Mutating a nanobody against yeast SCS2

The target is the MSP domain of vesicle-associated membrane protein-associated protein SCS2, from Saccharomyces cerevisiae.

Target sequence: AVEISPDVLVYKSPLTEQSTEYASISNNSDQTIAFKVKTTAPKFYCVRPNAAVVAPGETIQVQVIFLGLTEEPAADFKCRDKFLVITLPSPYDLNGKAVADVWSDLEAEFKQQAISKKIKVKYL

Starting nanobody, numbered sequentially along the chain: QWQLVESGGGLVQAGGSLRLSCTASGFTGIPFLMGWYRQTAGNEREWVAFITSELRTFYADSVKGRFTISRDNAKNTVYLQMNSLKPEDTAVYYCAADNMDEDDPSWGQGTPVTVSS

Structure prediction before any mutation:
């Protein structure tokens, strides 16, 4: 099975400074997968890598870099940013191509085997 | 519709302890975040402690070392052990739970805690 964690990325004050949290994708299947990461708030984050393959039995860490706000939000501000991690089987050699270049082909063939997980964001 | 039921509040002398609990019901799945806020009259609600579904914990500076948050995912219940209580901890304590299908947390009705000197 493919496991994606965490359910929520938590960024602590001061929210005007850059800080990094991590997501984890574990491929516990016997097949190579590809993933990509989407967000509702791309202006506020840098995601590294935002797409890659994960070999069977491997775990990849994804840096989710919060870039910082221009000013500290009100104490009761509710962050509504979200991330979506989508995985597809990727059983073929990419022959030097990026995951982004082959993603639509993988979707066309493997969409019924897609696994996705929503990740929420909390500011403290 | 989520329903959150708090218990464990009351009156306690400074230096004493209380244990709050809150059970979430009427929903599907496990809340990705549960926690506690508190509010005094005339002031904004402030966060106290949070715990994720993976059991990561977060504490406000004012309660670190005195309060411990925990949760039982099988029962969708969160607990707040409050030790070394101070009069400044007097507040109404609210349980909150967040689930993936909703943008806003669900809130309990609140449980009053009074710490006398």
């Amino acid at each position: 099975a493919v496991e994606i964690s965490p359910d929520v990325l938590v960024y602590k004050s001061p929210l005007t400074e850059q800080s990094t949290e991590y997501a984890s994708i574990s491929n516990n299947s016997d097949q190579t997968i590809a993933f990509k990461v989407k967000t509702t708030a791309p202006k506020f984050y840098c995601v590294r890598p935002n797409a890659a393959v994960v070999a069977p039995g491997e775990t990849i860490q994804v840096q989710v870099i919060f870039l910082g706000l221009t000013e500290e939000p009100a104490a009761d501000f509710k962050c509504r940013d979200k991330f979506l991690v989508i995985t597809l089987p990727s059983p073929y050699d990419l022959n030097g191509k990026a995951v982004a270049d082959v993603w639509s082909d993988l979707e066309a063939e493997f969409k019924q085997q897609a696994i996705s997980k929503k990740i929420k964001v909390k500011y403290l | 519709q989520w329903q959150l039921v708090e218990s464990g509040g009351g009156l306690v002398q400074a230096g004493g302890s209380l244990r709050l609990s809150c059970t979430a019901s009427g929903f599907t799945g496990i809340p990705f975040l549960m926690g506690w806020y508190r509010q005094t009259a005339g002031n904004e609600r402030e966060w106290v402690a949070f715990i994720t579904s993976e059991l990561r914990t977060f504490y406000a500076d004012s309660v670190k070392g005195r309060f411990t948050i925990s949760r039982d995912n099988a029962k969708n219940t969160v607990y707040l052990q409050m030790n070394s209580l101070k009069p400044e901890d007097t507040a109404v304590y609210y349980c909150a739970a967040d689930n993936m299908d909703e943008d806003d947390p669900s809130w309990g009705q609140g449980t009053p805690v009074t710490v006398s000197s």

Every structure and binding outcome here is a prediction, with no experimental measurement behind it.

In the nanobody's CDR1 loop, Phe32 rests against the target's Asp7, Val8 and Lys120. With the starting design as the baseline, what does Phe32→His do?

Prediction: It scores below the baseline, so Phe32 stays. His32 touches and hydrogen-bonds to target Lys120 but leaves Asp7 and Val8. The new bond evidently brings no net benefit, though the contacts do not establish why the design falls behind.

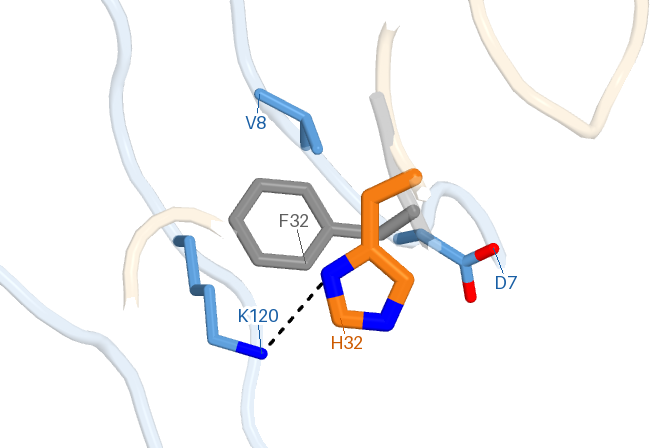
Phe32→His, with the old side chain in gray, the new one in orange, and target Asp7, Val8 and Lys120 in blue. Only one of the repeated predictions is pictured each time, with dashes for its possible hydrogen bonds; only those that persist from model to model count as bonds in the text.

What if Phe32→Lys puts a positive charge beside those same target residues?

Prediction: It comes out about level and is not kept. Lys32 lies against target Asp7 and Val8 and gives up Lys120. An aromatic ring appears to be dispensable here.

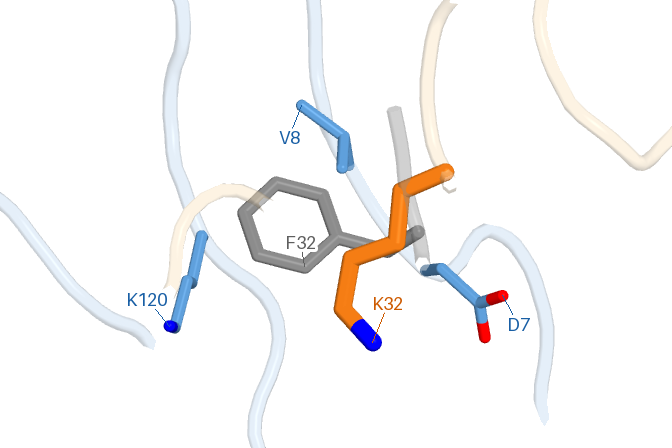
Phe32→Lys beside target Asp7, Val8 and Lys120.

In CDR2, Ser53 hydrogen-bonds to target Asp7. In CDR3, Asp98 has no lasting partner, while Asp104 forms salt bridges with target Lys78 and Arg80. How does Ser53→Asn + Asp98→Glu + Asp104→Glu fare?

Prediction: The combination comes out slightly ahead and becomes the baseline. Asn53 keeps the bond to target Asp7, Glu104 retains only the bridge to Arg80, and Glu98 pairs with target Lys78 and Lys122. Glutamate is one methylene longer than aspartate, which may help position 98 reach the lysines, but no mutation can be credited separately.

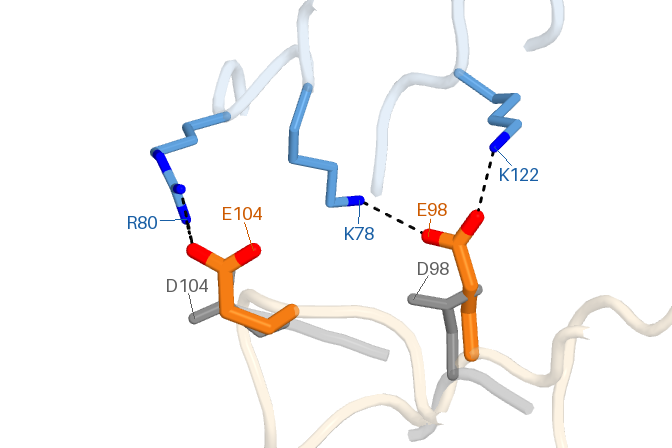
Asp104→Glu and Asp98→Glu with target Lys78, Arg80 and Lys122.

The binder's Phe32 still lies against target Asp7, Val8 and Lys120. What happens when Phe32→Ser shrinks it?

Prediction: Little changes, and the baseline stands. Ser32 only grazes target Val8, while binder Leu33 gains contact with Val8 and binder Asn53 and Glu54 add interactions with Asp7. These neighbors may compensate for the missing ring.

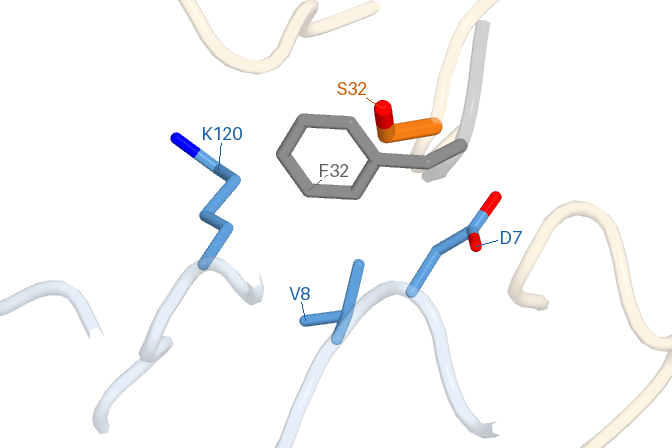
Phe32→Ser beside target Asp7, Val8 and Lys120.

Pro105 in CDR3 leans on target Lys78. What should we expect from Pro105→Glu?

Prediction: The mutation is predicted to impair binding and is dropped. Glu105 forms a salt bridge with target Lys122, but binder Phe32, Phe50 and Met100 lose packing against target Asp7, Lys122 and Lys118, respectively. In this baseline, those losses may outweigh the new charge pair.

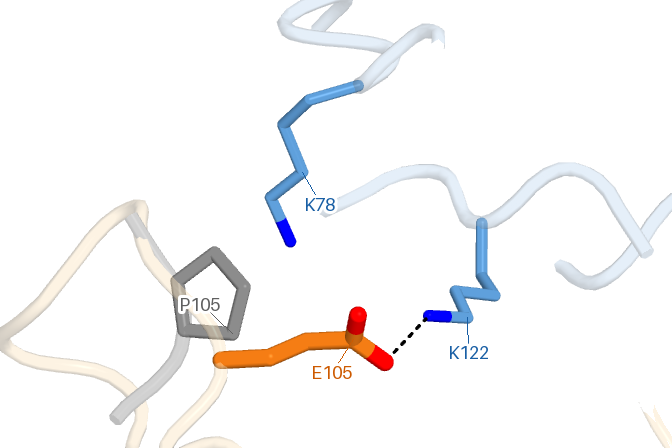
Pro105→Glu with target Lys78 and Lys122.

Binder Met100 lies along target Lys118 and Lys120 and hydrogen-bonds to them through its backbone. Phe32 and Pro105 touch the target as before. Where does Phe32→Trp + Met100→Gln + Pro105→Tyr land?

Prediction: Far below the baseline, and it is discarded. The nanobody cannot be placed reliably on the target, so there are no new contacts to interpret. The larger rings might crowd the interface, or glutamine might replace methionine's nonpolar packing poorly, but these possibilities cannot be separated.

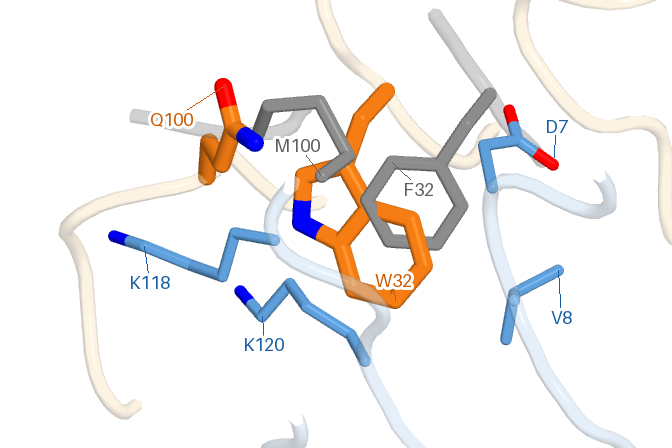
Phe32→Trp and Met100→Gln with target Asp7, Val8, Lys118 and Lys120.

Binder Pro31 makes no consistent contact, Asn53 bonds to target Asp7, and Glu98 bridges target Lys78 and Lys122. What comes of Pro31→Leu + Asn53→Ser + Glu98→Asp?

Prediction: It probably comes out behind, and the baseline is retained. Leu31 finds no regular partner, Ser53 keeps the bond to target Asp7, and Asp98 reaches target Lys78 but not Lys122. The shorter acid is a plausible cause, although it is not tested alone.

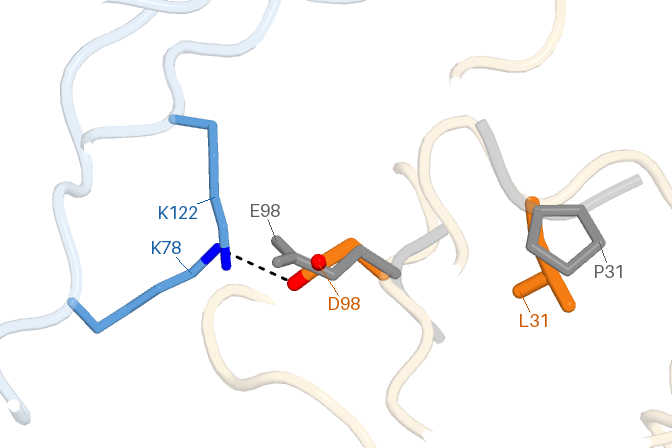
Glu98→Asp and Pro31→Leu, with target Lys78 and Lys122.

Salt bridges join binder Arg56 to target Glu21, binder Glu98 to Lys78 and Lys122, and binder Asp103 to Lys82. How does the design respond to Arg56→Tyr + Glu98→Gln + Asp103→Thr?

Prediction: It scores far below the baseline and is set aside. The modelled arrangement is too uncertain to assign contacts. Each mutation neutralizes a paired charge, which suggests that these salt bridges matter as a group.

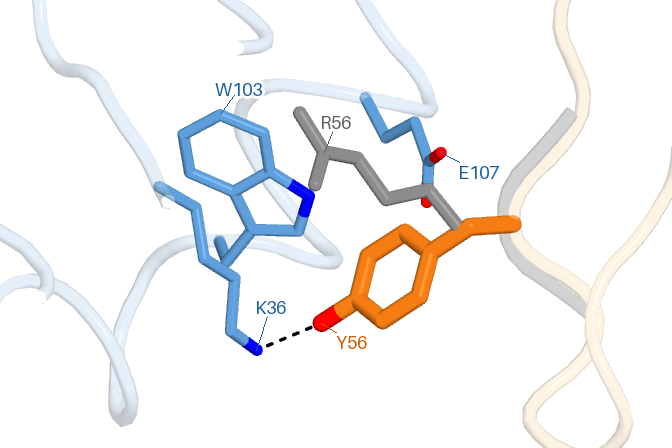
Arg56→Tyr, with the old binder laid onto the new pose and target Lys36, Trp103 and Glu107 drawn.

In CDR3, Met100 lies on target Lys118 and Lys120, while Asp103 and Glu104 pair with target Lys82 and Arg80, respectively. What about Met100→Tyr + Asp103→Val + Glu104→Asp?

Prediction: This set is predicted to impair binding greatly and is not kept. Tyr100 spreads over target Lys82, Lys118, Ile119 and Lys120 and bonds to the backbone of Phe83. Val103 touches target Lys78 and Arg80, and Asp104 touches Lys78, but their salt bridges are gone. Binder Phe32 also leaves its usual partners. The added packing seems unable to repay the lost charge pairs and the rearrangement.

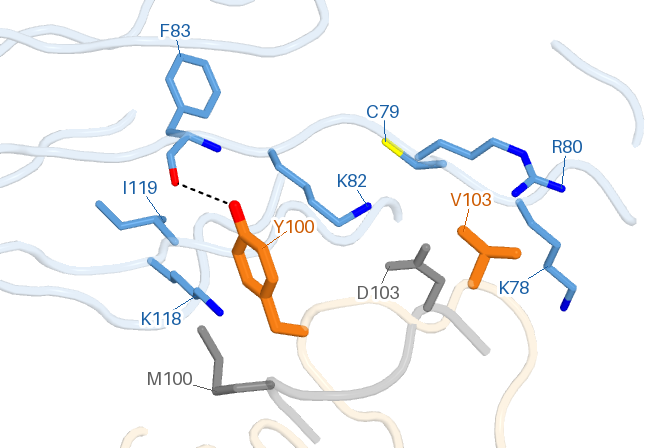
Met100→Tyr and Asp103→Val among target residues including Lys78, Arg80, Lys82, Phe83 and Lys118.

Back in CDR1, Pro31 has no stable contact, and Phe32 touches target Asp7, Val8 and Lys120. What does Pro31→Leu + Phe32→Ser give?

Prediction: The pair scores above the baseline and replaces it. Ser32 touches target Val8, and binder Met100 and Glu54 gain contacts with target Asp7. Since Ser32 alone makes little difference, Leu31 appears to contribute in this pairing. It still has no steady partner, so an effect on loop shape is possible, but its contacts do not explain the gain.

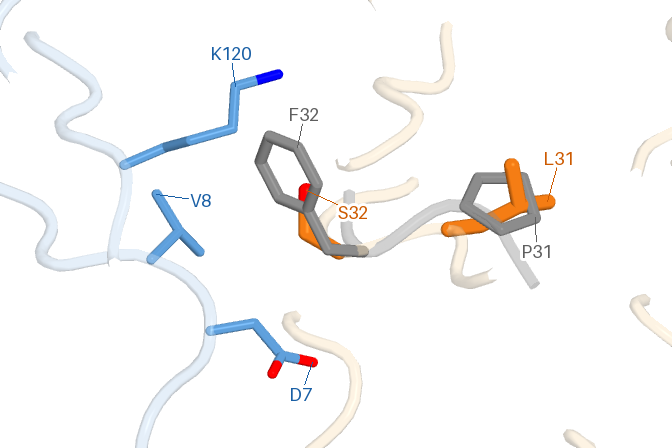
Phe32→Ser and Pro31→Leu, with target Asp7, Val8 and Lys120.

Binder Ser32 now sits on target Val8, Glu98 bridges target Lys78 and Lys122, and Asn99 bonds through its backbone to target Lys120. How does Ser32→Asn + Glu98→Asp + Asn99→Thr compare?

Prediction: It comes out far behind and is dropped. Asn32 shifts to target Asp7, Asp98 loses target Lys78, and Thr99 keeps the backbone bond. The bridge from binder Arg56 to target Glu21 also disappears. Aspartate again seems too short to span the lysines, though the other mutations may share the blame.

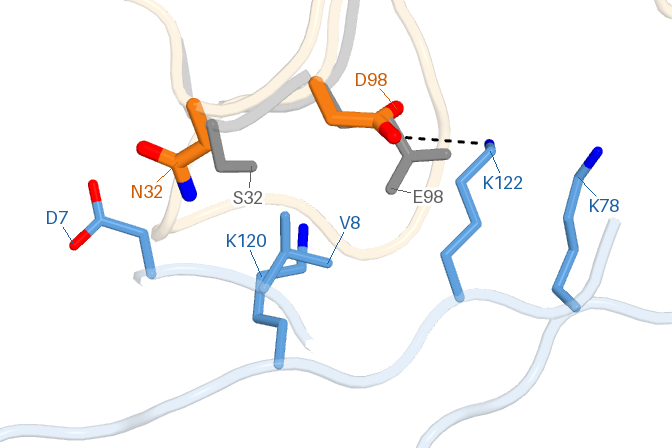
Glu98→Asp and Ser32→Asn with target Asp7, Val8, Lys78, Lys120 and Lys122.

Consider binder Asn99 by itself, with its backbone bond to target Lys120. What follows from Asn99→Ser?

Prediction: The trial scores about level, and Asn99 remains. Ser99 preserves the bond, as is reasonable for a main-chain interaction, so this side chain may matter little.

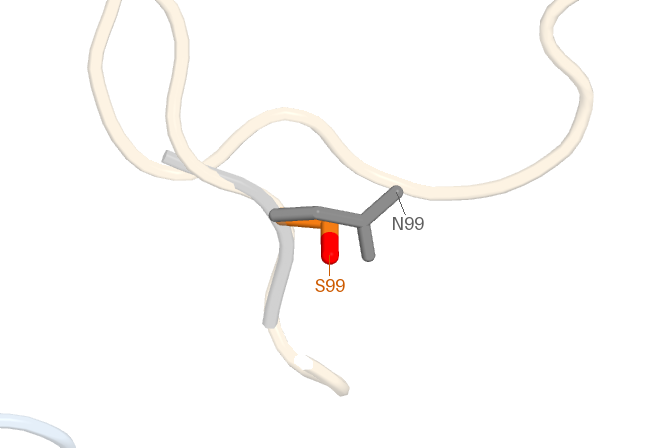
Asn99→Ser, with no target residue near enough to be drawn.

Binder Leu33 rests on target Lys122, Arg56 pairs with target Glu21, and Phe58 covers target Val10, Lys12 and Leu124. What is the effect of Leu33→Glu + Arg56→Lys + Phe58→Tyr?

Prediction: The variant falls behind, leaving the baseline in place. Lys56 keeps the salt bridge and Tyr58 still covers target Val10 and Leu124, but not Lys12. Glu33 only brushes target Val8 and Lys122 and forms no salt bridge. Reduced nonpolar packing may be the cost, with no single mutation isolated.

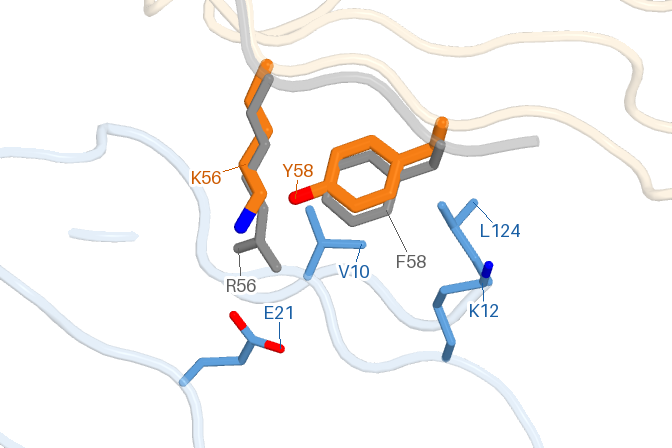
Phe58→Tyr and Arg56→Lys with target Val10, Lys12, Glu21 and Leu124.

In the current baseline, binder Pro105 has no persistent contact with the target. What does Pro105→Glu do here?

Prediction: It is predicted to improve binding and is kept. Glu105 again bridges to target Lys122, binder Glu98 gains a bridge to target Lys120, and this time no contacts are lost. The earlier baseline differs only at binder positions 31 and 32, so the altered CDR1 may let the interface accommodate this acid.

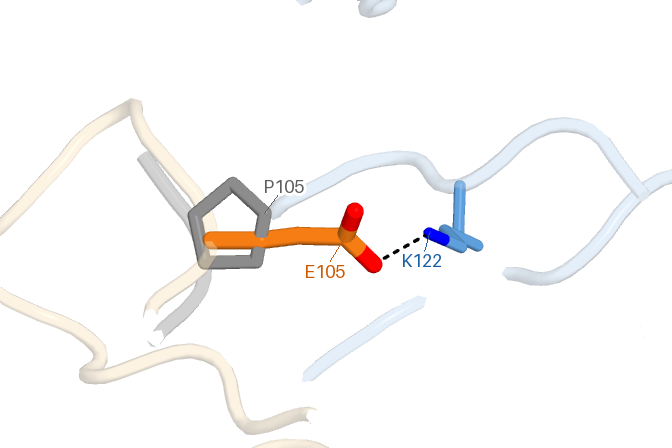
Pro105→Glu beside target Lys122.

The best design overall carries Pro31→Leu + Phe32→Ser + Ser53→Asn + Asp98→Glu + Asp104→Glu + Pro105→Glu. It comes out far ahead of the start in the prediction, with a confidently modelled interface.

Final sequence: QWQLVESGGGLVQAGGSLRLSCTASGFTGILSLMGWYRQTAGNEREWVAFITNELRTFYADSVKGRFTISRDNAKNTVYLQMNSLKPEDTAVYYCAAENMDEDEESWGQGTPVTVSS

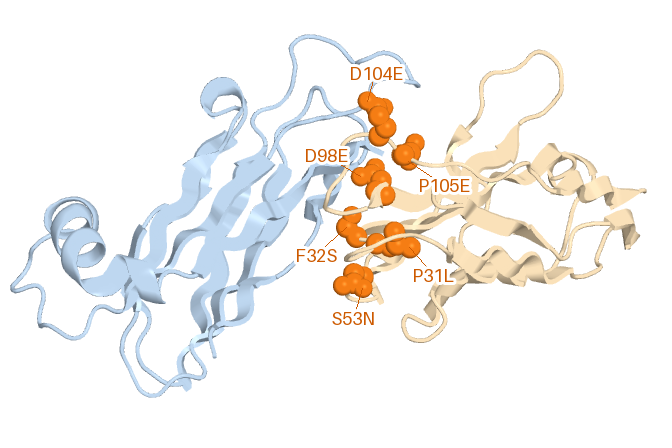
The whole final complex, with the target in pale blue, the binder in pale orange, and side chains that differ from the start as orange spheres.

What, then, does this target want? The predictions favor an acidic CDR3 facing the target's Lys78, Arg80, Lys82, Lys120 and Lys122. Binder Glu98 supplies reach, supported by Asp103, Glu104 and Glu105, while Met100 packs and positions 99, 100 and 102 make backbone hydrogen bonds. Glu105 is favored alongside Leu31 and a small Ser32, and disfavored with the original Pro31 and Phe32.

The favored designs also keep the binder's nonpolar Leu33, Trp47, Phe50 and Phe58 over the target strands bearing Val10, Lys122 and Leu124. Around them, binder Tyr37 bonds to target Lys122, a polar residue at 53 bonds to target Asp7, and a positive residue at 56 pairs with target Glu21.

The predictions disfavor histidine at binder position 32. They also disfavor combinations that neutralize paired charges, shorten Glu98, put an acid at 33, or add large rings at 32, 100 or 105, although those warnings rest on mutations tried together.